The starting design was a 78-residue minibinder that laid an acidic loop along a strand of the Burkholderia addiction module toxin RelE and rested its first helix against a target helix.

Target: MAIKSIRRKARFQKEYDGLTDELRGQVDDALRDLMSDPIPAGRRFHSLNGFKNPKIYTIDVTSNKAYKISVEIDGTCATLRRVATHREIDRAP

Starting design: DEEEEEEEMSLEEYLFELFADRVEGDPRFRRLRRALGMSKSEFEAFVRRFYAATGPSTTQAFRELKRIFERLAARKAA

Here is the predicted structure of the unmutated complex.
Amino acid sequence: MAIKSIRRKARFQKEYDGLTDELRGQVDDALRDLMSDPIPAGRRFHSLNGFKNPKIYTIDVTSNKAYKISVEIDGTCATLRRVATHREIDRAP
Amino acid sequence: DEEEEEEEMSLEEYLFELFADRVEGDPRFRRLRRALGMSKSEFEAFVRRFYAATGPSTTQAFRELKRIFERLAARKAA
Repeated sequence: MAIKSIRRKARFQKEYDGLTDELRGQVDDALRDLMSDPIPAGRRFHSLNGFKNPKIYTIDVTSNKAYKISVEIDGTCATLRRVATHREIDRAP
Repeated sequence: DEEEEEEEMSLEEYLFELFADRVEGDPRFRRLRRALGMSKSEFEAFVRRFYAATGPSTTQAFRELKRIFERLAARKAA
């Protein structure tokens, strides 16, 4: 299902603003891939076990998988929760 | 760090705004805009039309836009 719209949590915006220009560009490319159906396999888009209210999904930002974005999805709207290292996302998505 | 959410917006429009901000924040583009005699609003309008026409990768679009502006600036200086 292709995402058409977004909402942003304040934390996502703060974390995004703290990224380098290079990482911000990579985040933007990952966000653009959310509009694809299917999302490219290399993004490893999937839901996280143990998070059901709301369900939380992650998408990889960098090819070395060091950075991820966590989102909530409601229909075609994605709420952007965080952008951080994979360790930080796995610990507190 | 708050749970506050921004208002819902089109993902496509959001990505354009991010692209435009990146272009406007780049000193090289700022110099090129001045060399071409463009106002900030003229620059944004041009960038929007360019972005809508080319589409895909943010990185590719950024590089292509820079090449276009460099060529235009060189012709105006000639």

The loop made backbone hydrogen bonds with the target and salt bridges to its R7 and K9. Binder L11, Y14, L15 and L18 covered the adjoining surface, while T58 hydrogen-bonded to target D29. All structures and binding outcomes described here were computed, not measured.

The first mutant, E3→D/E7→D/L15→K, altered a salt bridge to target K9, a marginal loop contact and a leucine lying against target D28, L31 and R32. Predicted binding was greatly reduced, and no reliable complex emerged. A lysine beside target L31 and R32 may have been costly.

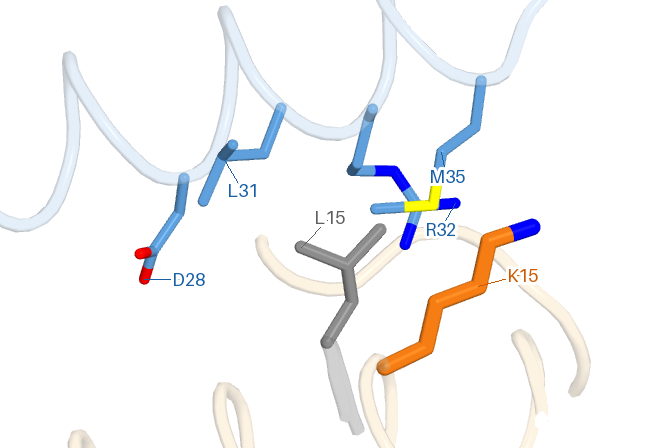
L15→K near target D28, L31, R32 and M35, with old side chains gray, new ones orange and target residues blue. In every panel, a dashed line is a polar contact in that particular model; the text follows the consensus of the predictions, so the two can differ.

In D1→T/S10→Q/Y14→L, the first two residues had only grazed the target, whereas Y14 lay against its I6 and R8. Predicted binding was reduced. Leucine kept both partners, but neighboring contacts loosened, perhaps because it filled less space than the ring.

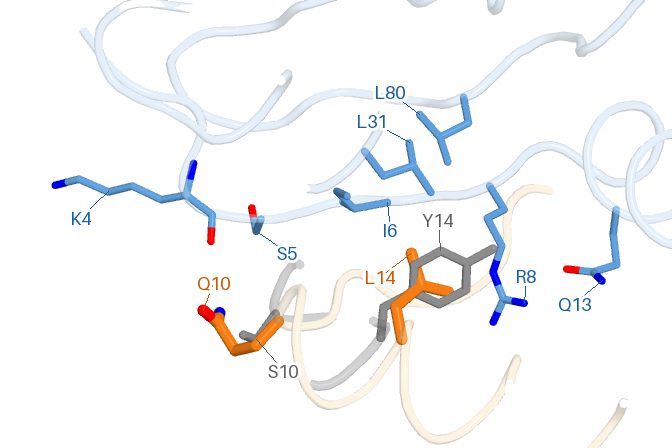
Y14→L and S10→Q near target K4, S5, I6 and R8.

E8→K/L15→F/S57→P changed a glutamate bonded to target S5 and R7, the leucine on target L31 and a serine near target D29. Predicted binding fell sharply, leaving no dependable pose. Placing a positive charge beside target R7 was one plausible cause.

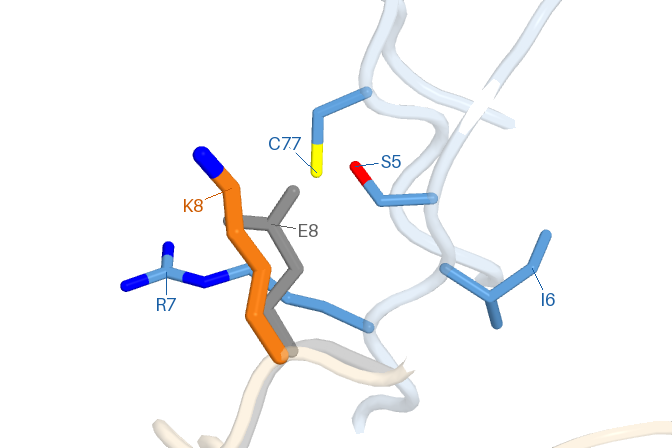
E8→K near target S5, I6, R7 and C77.

E7→F/Y14→Q replaced a peripheral glutamate and the ring covering target I6 and R8. The mutant showed greatly reduced predicted binding and could not be placed with confidence. Polar glutamine probably made a poor cover for the isoleucine.

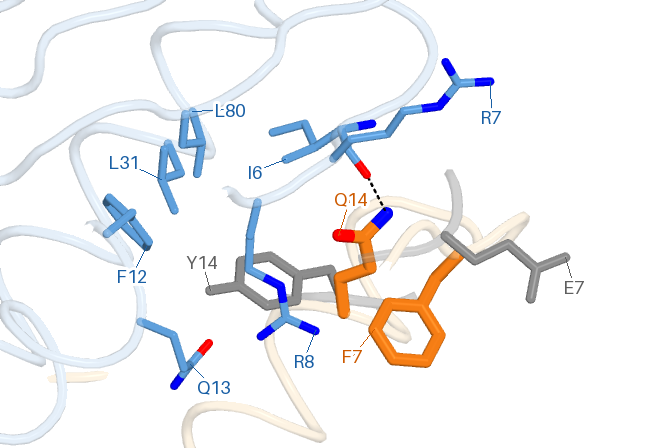
Y14→Q and E7→F near target I6, R7, R8 and F12.

E3→Y/Y14→V/R22→Q involved the bridge to target K9, the same ring and an arginine without a steady partner. Predicted binding was reduced. The binder shifted, Q22 hydrogen-bonded to target R24, and V14 retained target I6 but not R8, again suggesting that position 14 needed a larger group.

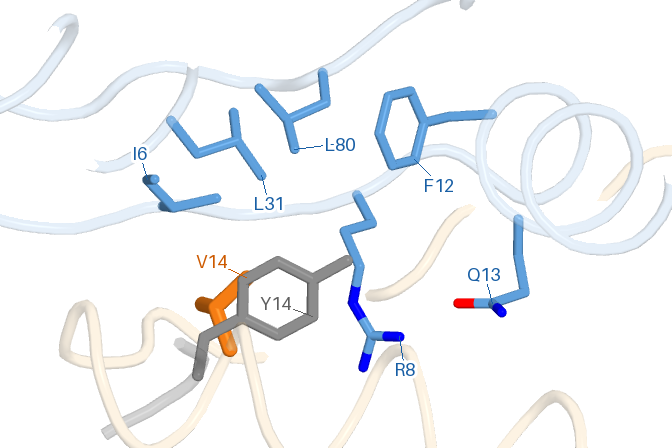
Y14→V near target I6, R8, F12 and Q13.

In E5→V/S10→P/S57→P, the glutamate had paired with target K9 but also sat near the like-charged target E72; both serines made only faint contacts. Predicted binding improved, making this the best design so far. V5 leaned on target R7 and K9, and binder T59 gained hydrogen bonds to target D29. Relieved repulsion or loops stiffened by proline could have helped.

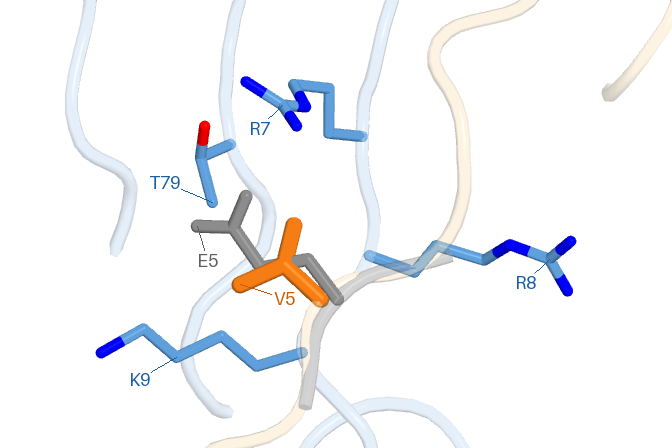
E5→V near target R7, R8, K9 and T79.

On that background, P10→D/L11→I/T58→Y changed a lightly touching proline, a leucine among target I3, S5, I6 and M35, and a threonine against target R32. Predicted binding was reduced. Y58 gained a hydrogen bond to target R32, but I11 lost target I3 and binder T59 lost a bond to target D29, which may have outweighed the gain.

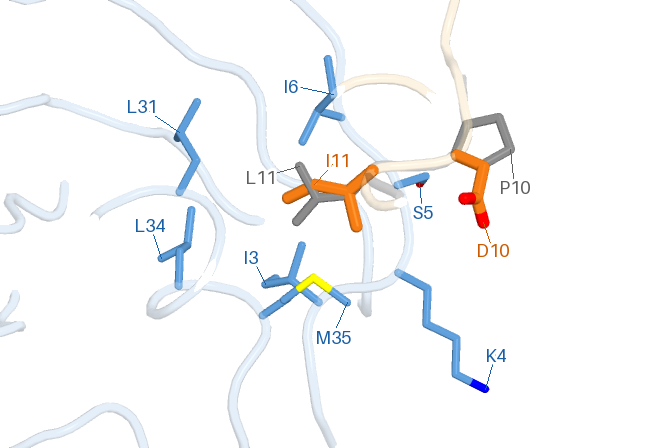
L11→I and P10→D near target I3, K4, I6 and M35.

E2→F/E8→Y/L18→F put aromatic rings in place of a salt bridge to target R11, a hydrogen bond to target S5 and a leucine against target Y16 and D28. A large reduction in predicted binding followed, with no trustworthy pose. Lost charge pairing and crowding were both possible.

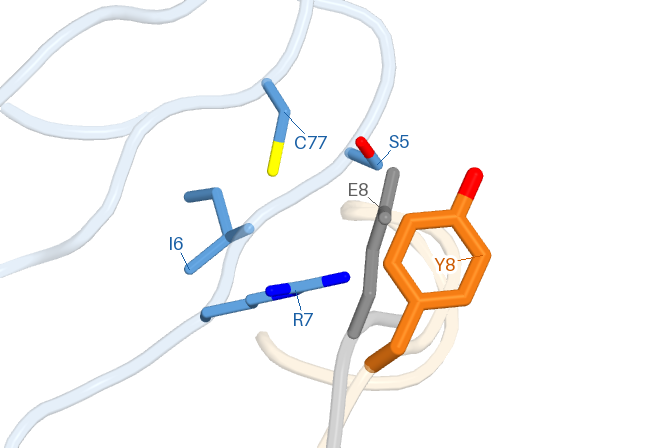
E8→Y near target S5, I6, R7 and C77.

In E6→G/P10→S/G25→S, only the glutamate had made substantial contact, lying along target R8 with a backbone hydrogen bond. Predicted binding improved, and all three replacements were carried forward. The loop rearranged: E3 took over the backbone bond to target A10, and E4 formed a salt bridge with target R7. Glycine's flexibility may have allowed this new register.

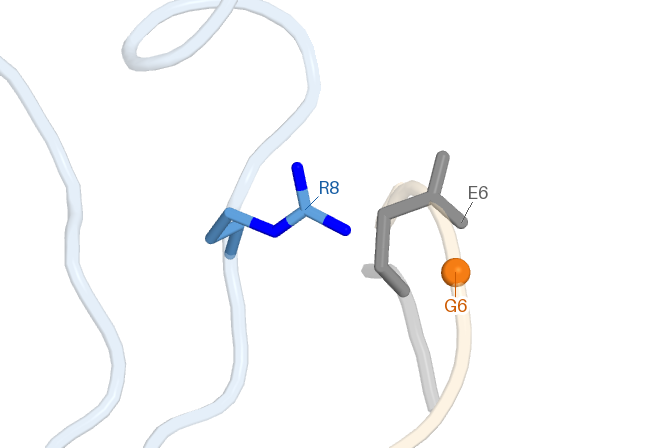
E6→G beside target R8.

E3→P/M9→V/R22→I altered residues backbone-bonded to target A10 and I6, along with an arginine that brushed target G25. Predicted binding was greatly reduced. Both backbone bonds survived, but the binder's first helix lost contacts with target M35 and Y16. These changes did not clearly explain so large a drop.

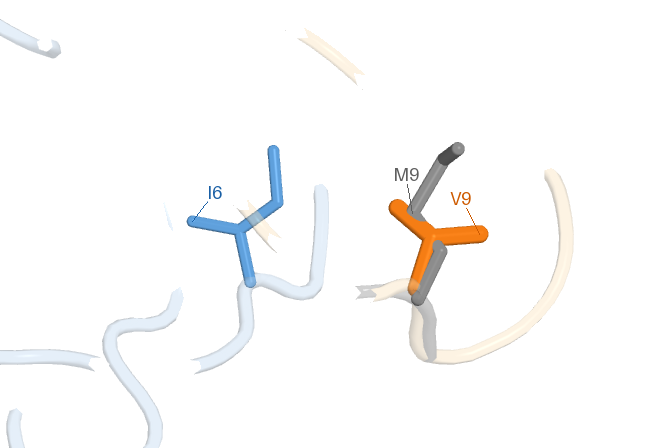
M9→V beside target I6.

S41→A/E44→R changed two residues in the binder's third helix, neither in steady contact with the target. With improved predicted binding, this became the best design so far. Binder L11 gained target L31, although hydrogen bonds to target R32 and D29 were lost. Any benefit was probably indirect, perhaps through a steadier helix.

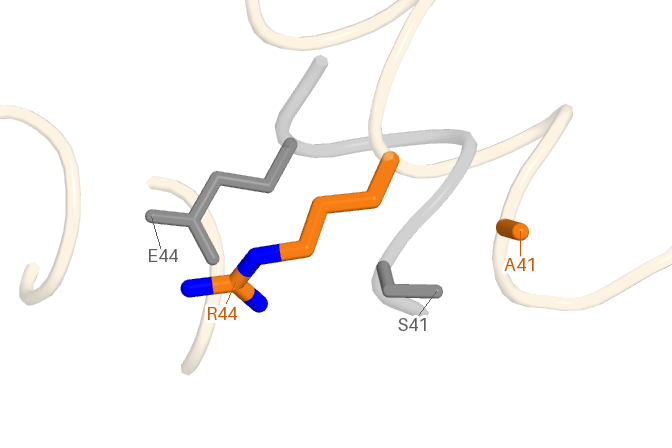
S41→A and E44→R, with no target residue close enough to be drawn.

M9→V/L18→A/T58→A shortened the side chains meeting target I6, Y16 and D29, respectively. Predicted binding was reduced. V9 kept its contacts, but A18 scarcely reached target Y16 and A58 retained only its backbone bond to target D29. Lost packing and the missing hydroxyl were likely contributors.

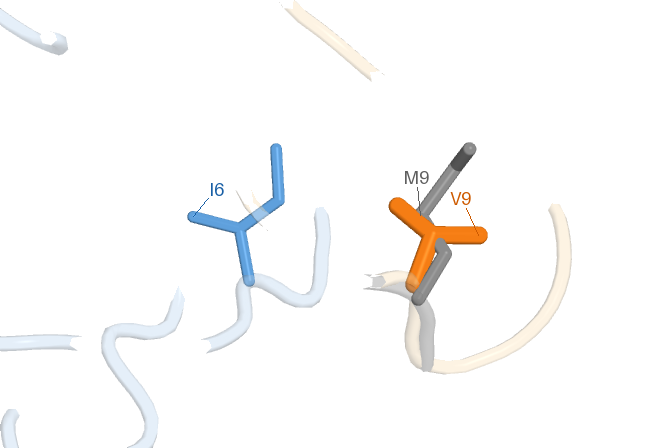
M9→V next to target I6.

M9→V/L18→A/R22→I combined the same trimming near target I6 and Y16 with replacement of an arginine skimming target D21 and G25. Here predicted binding was greatly reduced. I22 found no steady partner, and binder V5 lost target R8 and Q13. Both mutants carrying I22 dropped steeply, hinting that this acidic neighborhood preferred arginine.

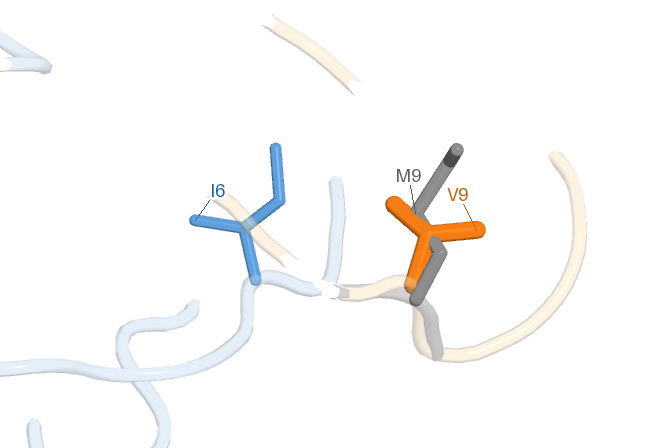
M9→V shown with target I6.

L18→A/A53→E paired the leucine on target Y16 with a position that had no regular target contact. Predicted binding was again reduced. E53 stayed clear of the target, A18 only grazed it, and binder M9 and L15 lost packing. Leucine's bulk probably helped seat the helix.

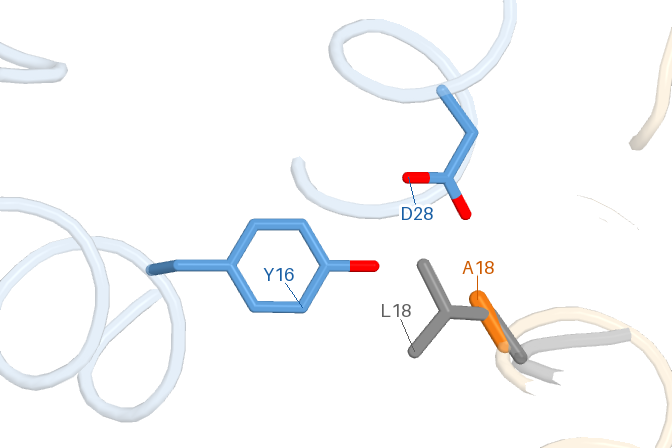
L18→A near target Y16 and D28.

V5→E/T59→I changed a valine now nestled among target R8, A10 and Q13, and a threonine no longer in steady contact. Predicted binding dropped steeply, and no convincing complex was found. The starting design had tolerated E5, so the rearranged loop may have left it less room, or I59 may have been responsible.

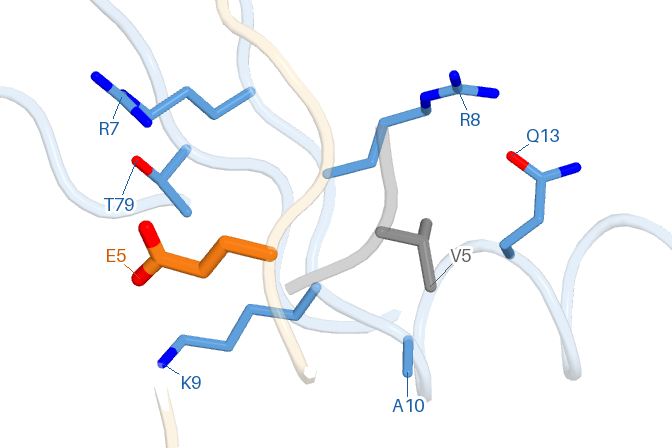
V5→E near target R8, K9, A10 and Q13.

D1→A/V5→A/L18→F altered a faint contact with target K9, the same valine and the leucine on target Y16. Predicted binding was greatly reduced, with the binder's position uncertain. Alanine may have underfilled the valine's site, while phenylalanine may have been too bulky.

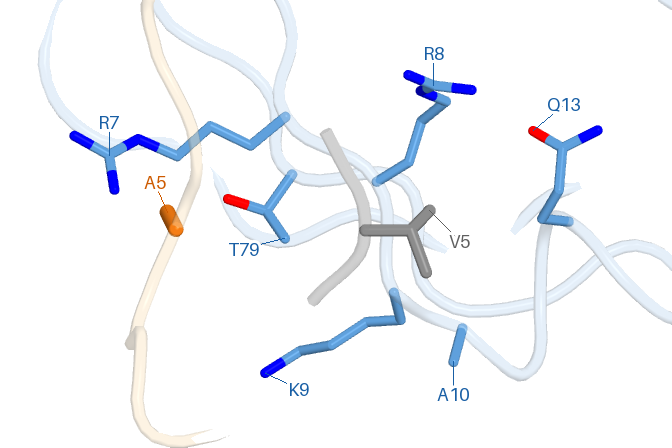
V5→A, laid onto the earlier design's pose, near target R8, A10 and Q13.

L11→V/E12→D/P56→L changed the leucine among target I3, I6, L31 and M35, a glutamate brushing target M35 and a proline against target R32. Predicted binding was essentially unchanged, and the replacements were not kept. V11 preserved the backbone bond to target K4 and the contact with M35, which D12 also reached, while L56 lost contact. The gains and losses may have balanced.

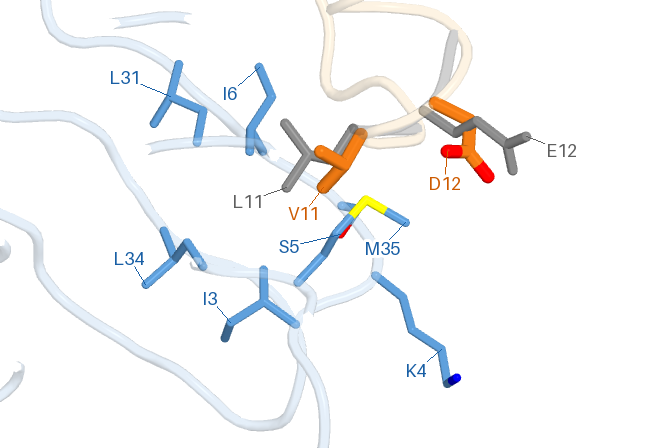
L11→V and E12→D near target I3, K4, I6 and M35.

The best design overall was the S41→A/E44→R mutant, which differed from the start by E5→V/E6→G/G25→S/S41→A/E44→R/S57→P. Its predicted binding was greatly improved over the starting design, and its interface was modelled with confidence.

Final design: DEEEVGEEMSLEEYLFELFADRVESDPRFRRLRRALGMSKAEFRAFVRRFYAATGPPTTQAFRELKRIFERLAARKAA

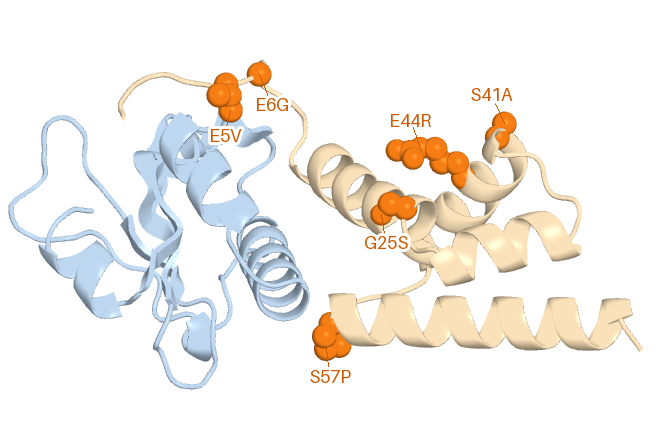
The final complex, with the target pale blue, the binder pale orange and side chains that differ from the start as orange spheres.

Because replacements always came in groups, individual preferences remained inferences. The predictions favored an extended binder loop whose backbone bonded to target K4, I6, R8 and A10, with glutamates at binder positions 4 and 8 facing target R7, valine at 5, flexible glycine at 6 and methionine at 9. In the first helix they favored tyrosine at 14 over target I6 and R8, leucine at 15 and 18 against target L31 and Y16, and an aliphatic residue at 11, where valine was also tolerated. Threonine at binder position 58 supplied hydrogen bonds to target D29. The changes to avoid, as predicted, were lysine or tyrosine at binder position 8, smaller residues at 14, lysine or phenylalanine at 15, alanine or phenylalanine at 18, and isoleucine at 22.